Substitutions in a nanobody against a PIG-L family deacetylase

The target is a PIG-L family deacetylase from Nocardiaceae. The site is made mostly of loops, including the N-terminal segment, together with a helical stretch that presents a pair of tryptophans.

Target sequence: MIDLDDEGTPAHLWTAWGAEHRALEIESCQRLVVVAPHPDDEILGAGGLIALARSNDIPVTVVIVTDGEGAYPGSASYTPRALASLRIEESRRAARVVGAQAPTRLGFPDGAVGSREDELTSALRGVLFRETGPDVWCATTWRNDGHPDHEAVGRATAAACTSSGATLLEFPVWMFQWAHPDDSVVPSDRARTLALPAKIVRTKLAAIDEYSSQTIAASTHPADRPILPPHVLERFAGRSETFFV

Starting nanobody (VHH): EVQLVESGGGLVQPGGSLRLSCAASGFTFSSMDLIHWVRRAPGKGEELVARILPRYGSTYYADSVKGRFTISADISKNTAYLQMNSLRVEDTAVYYCARIQIIFSGHGASFSPTHWGQGTLVTVSS

Structure prediction before any mutation:
């Protein structure tokens, strides 16, 4: 049988694709809210945006929907409760690295956000109630990213932004693995590229490093393979970030 | 049970066309499953020809067939197709349909090959 490439679409195709888009200009942003399905999504997709916003004294609120307790089913090293506690602490350290306050945690069940999507929408409307108008930016995972939790959080956040008038930004995470730049489902006409200065790139990478439970194998057991191996991380280590607006 | 049934193979002259079908049962194309067309020519190993993610219509083609072959899917019929145009003698092979799941294990994603069809023979000769 063919050893089908389990590493997905090569990162260099996305680098070339990203170079074709209009710039995302941060000057109109007066307040940034980032809504992440799992601890690490906020840094992978928007860590550069967060760090850049903070270097310009823009207030940033990070909201993390689940504690990420389901990342390693069958693990020899992690129980779900222990993993949740670890990822909460990793997220606090990552927030400090990018200059944000400690994340707000919503405590939705990892892997099952879609079953409580209406409840999530209500919670996010509450988060955005005091954050109104288009100069409030709200960044979240893309509604077609593939992962069910990412898609549910994307839909719920979009609905909350409609209510508050905040500007929605959608960042891909898993799209980079399964899609190709020329696919019609990839909304390239809505894509904007945020260029990251070298200092901001270094800050983002340092924040990714705080998520060691996701980047380093806890053991040699197959169930402990890191969620973010080097070929996945490569897609997020470049000099830009992509948002659909 | 999951099954994949290929059809549409046969004998064709160079420059001709064939349309292969892969009818799936036991899972739906609305899921995050990839459908692959793989071929095995005499004396050669297996070659990925094309793949599609039917839920989103994402496609990929090997360089050897790009521009000549088109993969598509009909979600309502749970069937994938490979339209093969401008066929060449070197396209002669047994063509297999394969299901590859994208598994979201917690936050992570991986590709897991799970099912293969029995294959359909395509012969291109003058």
């Amino acid at each position: 049988m063919i050893d089908l490439d389990d590493e997905g679409t090569p990162a260099h195709l996305w680098t070339a694709w990203g170079a074709e888009h209009r710039a995302l200009e941060i000057e109109s942003c007066q307040r940034l809210v980032v809504v992440a399905p799992h601890p690490d999504d906020e840094i992978l997709g928007a860590g550069g945006l967060i760090a850049l916003a903070r270097s310009n004294d823009i207030p940033v609120t990070v909201v993390i929907v689940t504690d990420g307790e389901g990342a390693y089913p069958g693990s020899a090293s992690y129980t779900p409760r222990a993993l949740a506690s670890l990822r909460i602490e990793e997220s606090r350290r990552a927030a400090r690295v990018v200059g944000a306050q400690a994340p707000t945690r919503l405590g939705f069940p990892d892997g099952a956000v879609g079953s409580r999507e209406d409840e999530l929408t209500s919670a996010l409307r509450g988060v955005l109630f005091r954050e109104t108008g288009p100069d409030v930016w709200c960044a979240t995972t893309w509604r077609n990213d593939g992962h069910p939790d990412h898609e549910a959080v994307g839909r719920a956040t979009a609905a909350a932004c409609t209510s508050s008038g905040a500007t929605l930004l959608e960042f891909p995470v898993w799209m980079f693995q399964w899609a190709h730049p020329d696919d019609s489902v990839v909304p390239s006409d809505r894509a904007r590229t945020l260029a990251l200065p070298a200092k901001i790139v270094r800050t983002k990478l340092a924040a990714i490093d705080e998520y060691s439970s996701q980047t380093i194998a806890a053991s040699t057991h197959p169930a402990d393979r890191p969620i973010l191996p080097p070929h996945v991380l490569e897609r997020f280590a470049g000099r830009s970030e992509t948002f659909f607006v | 049970e999951v099954q994949l049934v290929e059809s549409g193979g046969g004998l064709v002259q160079p420059g001709g066309s064939l349309r292969l079908s892969c009818a799936a049962s036991g899972f739906t194309f609305s899921s995050m499953d990839l459908i692959h067309w793989v071929r095995r020519a005499p004396g050669k190993g297996e070659e990925l020809v094309a793949r599609i993610l039917p839920r989103y219509g994402s496609t990929y083609y090997a360089d050897s067939v790009k521009g000549r072959f088109t993969i598509s899917a009909d979600i309502s019929k749970n069937t994938a197709y490979l339209q093969m145009n401008s066929l060449r003698v070197e396209d002669t092979a047994v063509y297999y349909c394969a299901r590859i799941q994208i598994i979201f294990s917690g936050h992570g994603a991986s590709f897991s090959p799970t099912h293969w069809g029995q294959g359909t023979l395509v012969t291109v000769s003058s």

None of these binders has been made or tested, and both the structures and the binding effects are predictions. Numbering is sequential along each chain and follows no antibody scheme. Each step makes substitutions in the template, meaning the best design so far, and is compared with it.

Step 1 is R55K+T59N+A109M. In CDR2, R55 forms a salt bridge with target E151 and T59 grazes target D183, while A109 in CDR3 rests on target W174. The variant is predicted to be a better binder and becomes the template. M109 reaches across target W174, Q177 and W178, and binder I102 also meets W178. K55 has no steady partner, and binder Y56 loses contacts with target N144, E151 and W178. Wider coverage of the tryptophans may outweigh these losses, but no single substitution can be credited.

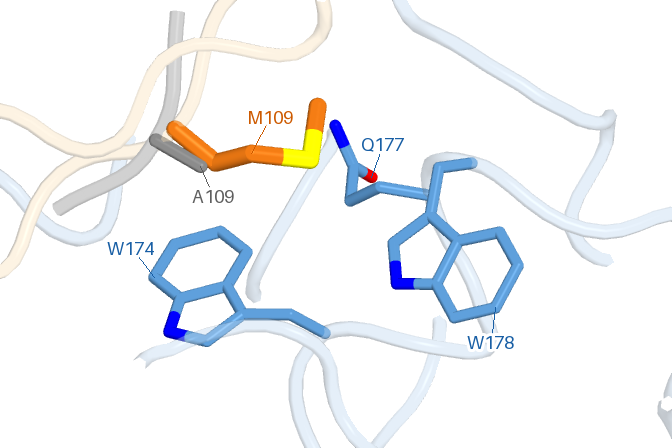
A109M beside target W174, Q177 and W178, with the old side chain gray, the new one orange and target residues blue. Each close-up shows one of several predicted models, with close polar atoms joined by dashes; the description keeps to bonds found in a majority of the models.

Step 2 is G106Q, at a CDR3 glycine whose backbone hydrogen-bonds to target H147. It is expected to weaken binding greatly. The variant has no reliable pose, so I can only infer that the loop needs the small size or backbone freedom of glycine here.

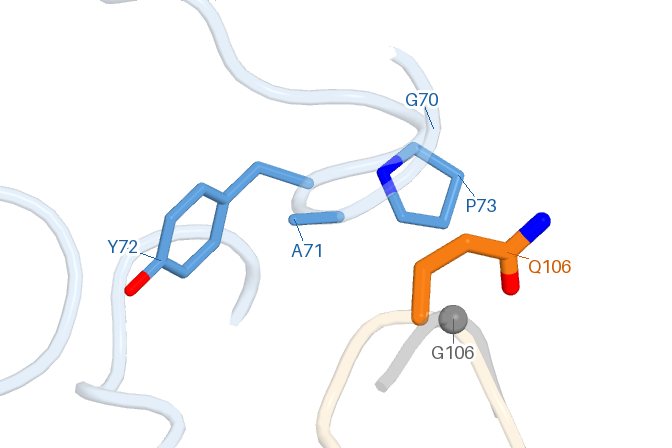
G106Q with target G70, A71, Y72 and P73.

Step 3 is S58F. The serine lies against target D183 and hydrogen-bonds to S184 and the backbone of V185 in the same loop. The predicted effect on binding is unfavorable. Phenylalanine contacts target H180 and D183, but the hydrogen bonds are gone, as is the backbone bond between binder H107 and target A71. The added packing probably does not repay the loss of a well-placed hydroxyl.

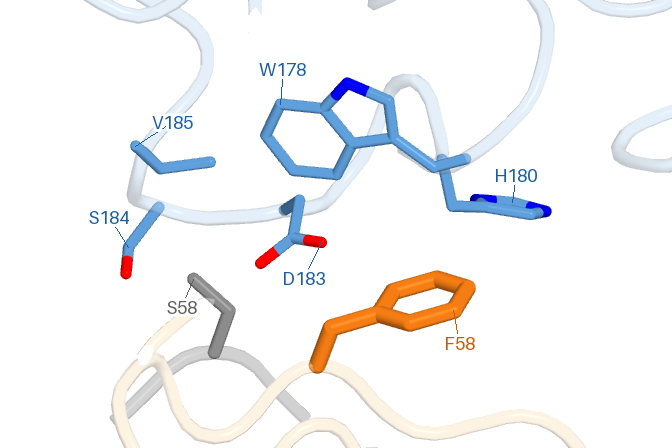
S58F with target H180, D183, S184 and V185.

Step 4 is R51G+S105G+G108N. R51 makes a salt bridge with target D183, S105 brushes target A71 and P73, and G108 lightly touches target W174 and I227. Computed affinity falls far below the template's. No convincing complex emerges, and the cost of removing the charge cannot be separated from that of altering CDR3.

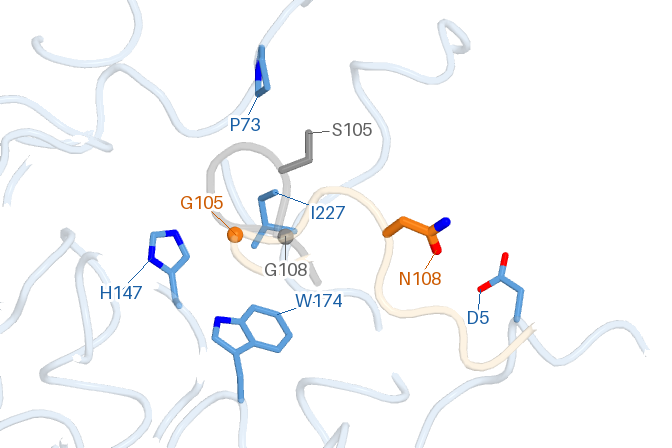
G108N and S105G, laid onto the template's pose, with target P73, H147, W174 and I227.

Step 5 is G108L alone, at the glycine that skirts target W174 and I227. By prediction, this is a much worse binder. Leucine does settle against I227, and binder H107 gains a hydrogen bond to target H38, so the contacts do not explain the result. A bulky side chain may strain the loop.

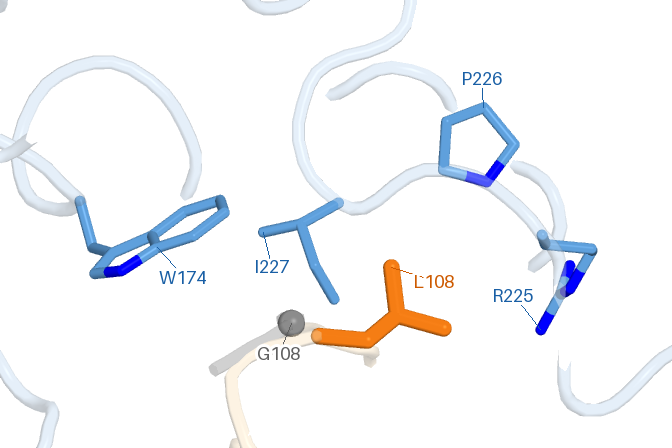
G108L with target W174, R225, P226 and I227.

Step 6 is F104I, in CDR3, where the ring lies against target G146, H147 and W174. The substitution is expected to weaken binding severely, and the nanobody can no longer be placed with confidence. Isoleucine is still hydrophobic, which suggests that the reach or flat face of the ring matters.

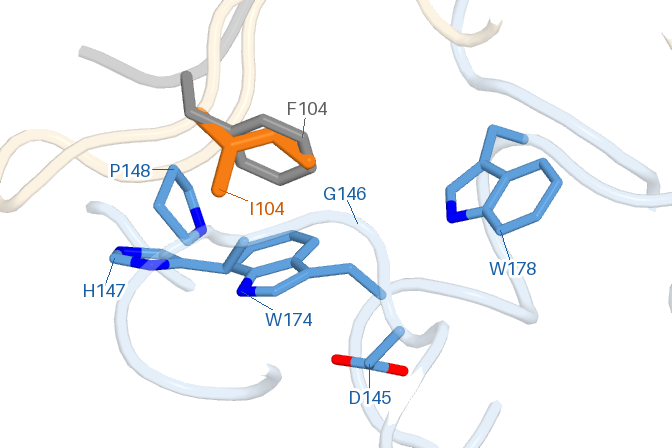
F104I with target G146, H147, P148 and W174.

Step 7 is R51Q+S58D+G108F. It alters the arginine paired with target D183, the serine bonded to target S184 and V185, and the glycine near target W174 and I227. The modelled effect is strongly unfavorable, and the pose is uncertain. Removing a positive charge and adding a negative one near D183 could be costly, as could bulk at binder position 108, but these effects are confounded.

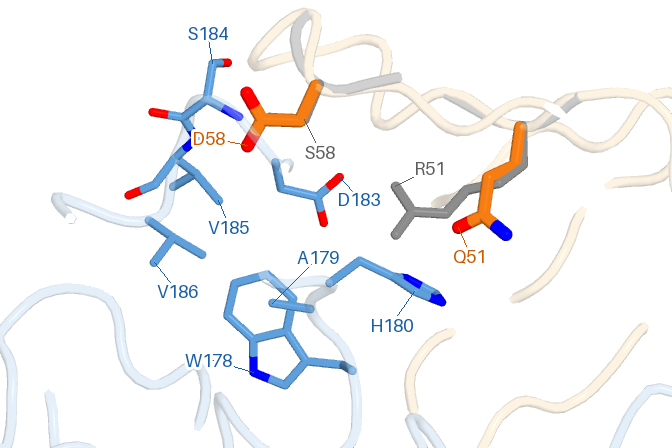
S58D and R51Q, laid onto the template's pose, with target W178, D183, S184 and V185.

Step 8, F104Q, puts an amide in place of the ring that covers target G146, H147 and W174. Predicted affinity drops steeply relative to the template, with no dependable pose to inspect. Since neither isoleucine nor glutamine serves, this surface probably prefers an aromatic partner.

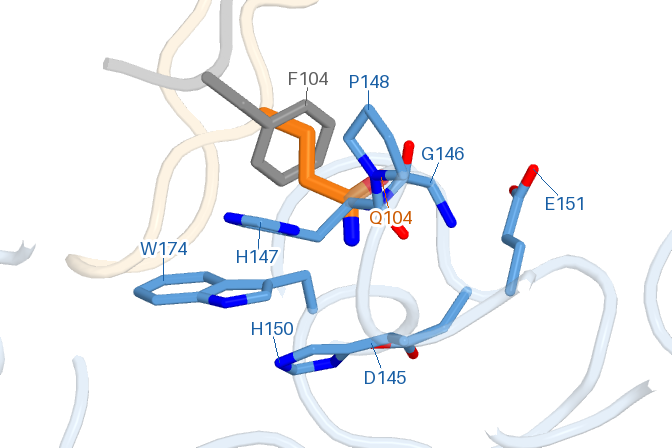
F104Q, laid onto the template's pose, with target G146, H147, P148 and W174.

Step 9 is L53F, at a CDR2 leucine that leans on target W178. The prediction is for a worse binder. Phenylalanine touches the same tryptophan, so the contacts give no clear reason, though a larger, rigid ring may fit less comfortably.

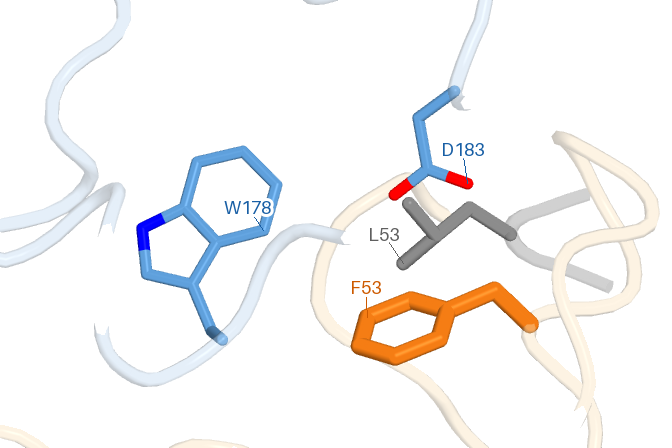
L53F with target W178 and D183.

Step 10 is H107F. This CDR3 histidine sits among target H38, G68, A71, D110 and I227, hydrogen-bonding to target R87 and D110 and, backbone to backbone, to A71. The change is expected to weaken binding greatly, and it leaves no trustworthy pose. A phenyl ring lacks the imidazole nitrogens, so it would presumably leave the pocket's charged groups unsatisfied.

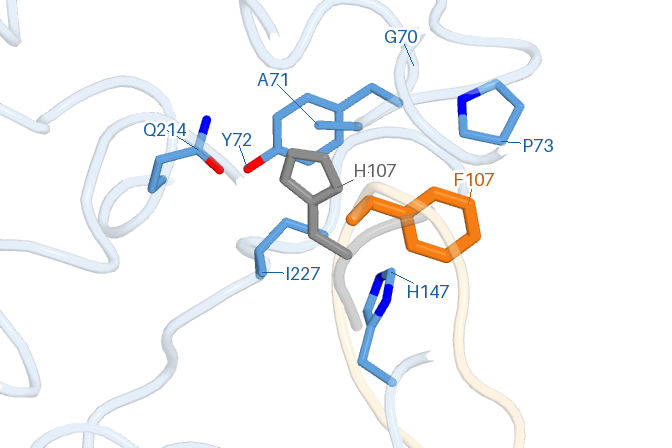
H107F with target A71, H147, Q214 and I227.

Step 11 is G108P, again at the glycine just in reach of target W174 and I227. The predicted effect is about neutral, and the template keeps its glycine. Proline rests on I227 and binder Y56 regains target N144, E151 and W178, while contacts with target I2, L4 and G68 are lost elsewhere. Tolerance of proline argues against a need for glycine's flexibility, so leucine's difficulty is more likely its size.

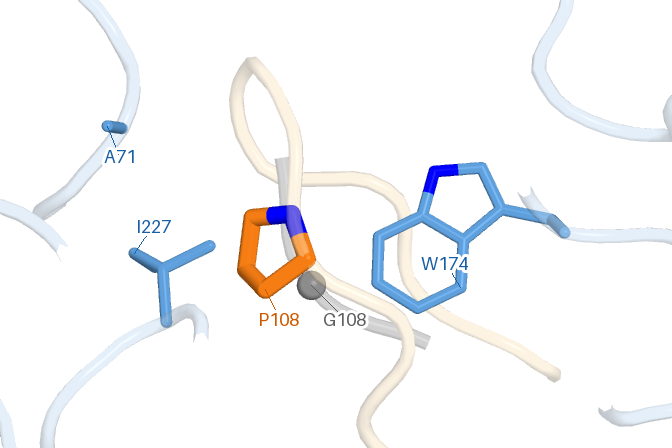
G108P with target A71, W174 and I227.

Step 12 is I100Q, near the base of CDR3, where isoleucine contacts target L4. Computed affinity rises far above the template's, and this variant takes its place. Glutamine keeps the packing on L4 and adds a hydrogen bond to its backbone, which plausibly pins down the target's N-terminal segment. Changes in CDR2 may contribute too: K55 now forms a salt bridge with target E151, and Y56 engages target N144 and E151.

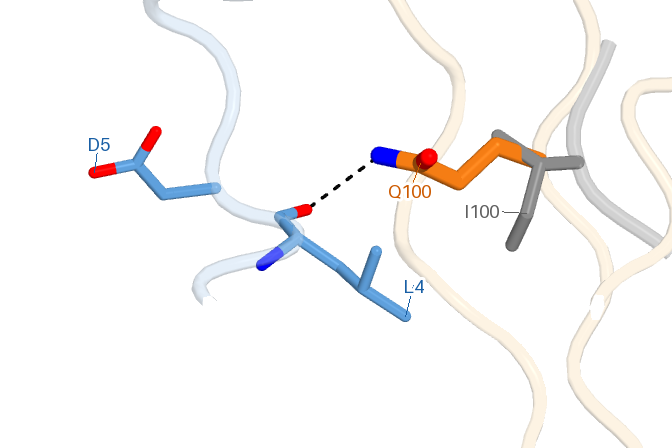
I100Q with target L4 and D5.

Step 13 is N59T, which restores the starting residue at a position whose backbone hydrogen-bonds to target S184. This is predicted to be a better binder and becomes the template. The bonds to S184 persist, and binder Y56 gains one to the backbone of target N144. The local contacts do not explain the gain, but a beta-branched threonine may steady the extended strand.

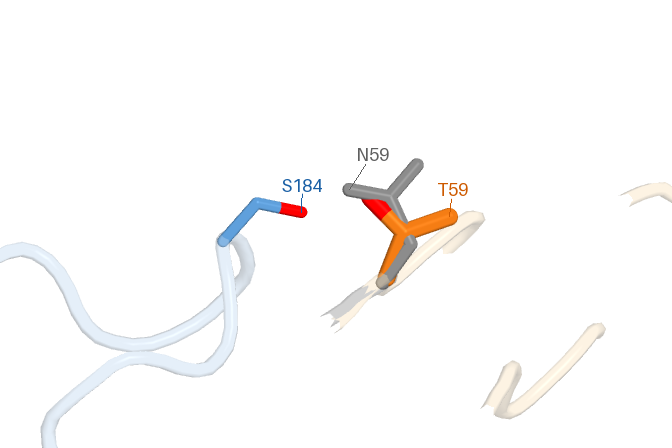
N59T with target S184.

Step 14 is Y56H. The tyrosine nestles among target N144, E151, W178 and V185, with hydrogen bonds to E151 and to the target backbone at N144 and G146. The substitution is expected to weaken binding sharply. Histidine keeps the E151 bond and most of the packing but loses the backbone bonds, probably because it is too short to reach.

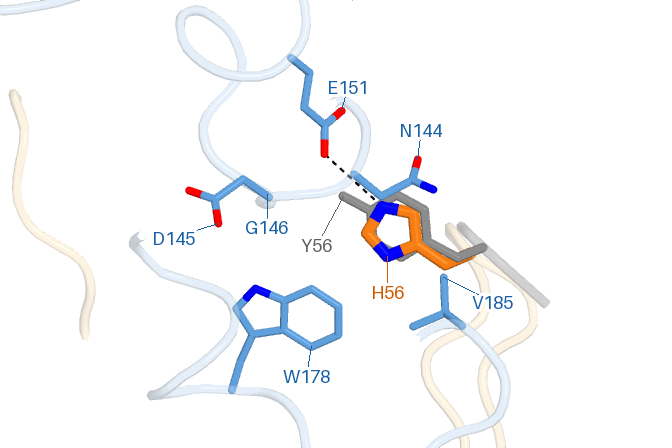
Y56H with target N144, G146, E151, W178 and V185.

Step 15 is G57S+S58V+Q100F. G57 grazes target S184, while S58 and Q100 hydrogen-bond to the target backbone at V185 and L4, respectively. The computed effect is strongly unfavorable. The pose shifts, leaving S57 just touching target D183, V58 against target W178 and D183, and F100 without a steady partner. Binder H36 and E46 also lose their hold on target L4 and M1. Replacing polar anchors with hydrophobic groups is a likely cause, though no one substitution can be blamed.

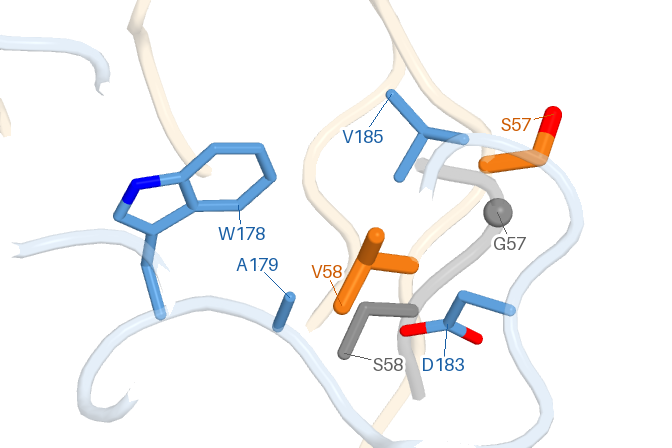
S58V and G57S, with the old binder laid onto the new pose, beside target W178, A179, D183 and V185.

Step 16 is L53M, at the leucine on target W178. Predicted affinity is far lower than the template's. Methionine still meets W178, binder Y56 stops packing against target E151, and binder S58 gains a bond to the backbone of target S184. These small shifts hardly explain so large a loss. Taken with L53F, the result suggests that leucine's compact, branched shape suits the spot.

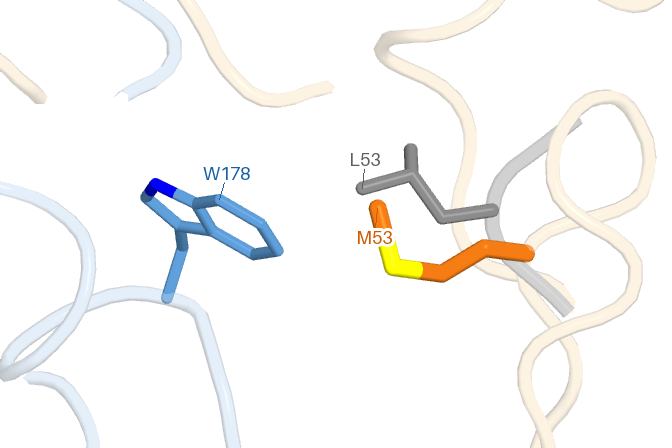
L53M with target W178.

The best design overall comes from step 13. It differs from the start by R55K+I100Q+A109M and is predicted to bind far better, with a confidently modelled interface.

Final sequence: EVQLVESGGGLVQPGGSLRLSCAASGFTFSSMDLIHWVRRAPGKGEELVARILPKYGSTYYADSVKGRFTISADISKNTAYLQMNSLRVEDTAVYYCARQQIIFSGHGMSFSPTHWGQGTLVTVSS

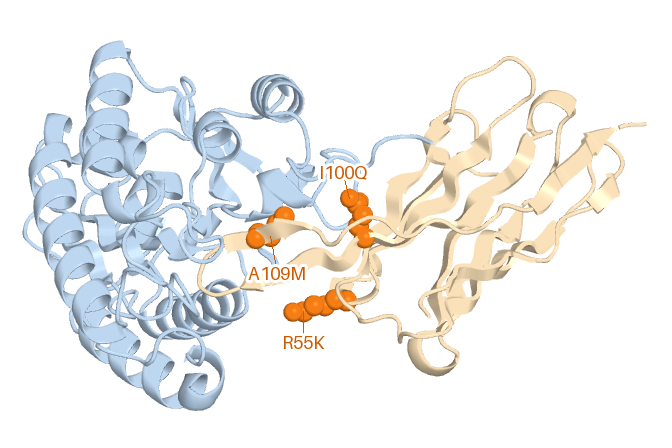
The final complex, with the target pale blue, the binder pale orange and the side chains that differ from the start as orange spheres.

The predictions favor a binder that covers target W174 and W178 with well-fitted hydrophobic groups: leucine at 53, an aromatic ring at 104, and I102 and M109 alongside, although the methionine is never tried alone. In CDR3 they also favor histidine at 107 for the polar pocket at target R87 and D110, glycine at 106, and glycine or proline at 108.

Around this center, they favor hydrogen bonds to the target's exposed backbone. Binder Q100 holds target L4, binder Y56 reaches target N144 and G146, and binder S58 and T59 hold target V185 and S184. The binder's R51 and K55 pair with target D183 and E151, while framework residues V38, E46, Y96 and W116 cradle the target's N-terminus. The changes to avoid are adding bulk at binder positions 106 and 108, shortening Y56, reshaping L53 or F104, and trading a hydrogen-bonding side chain for a merely hydrophobic one.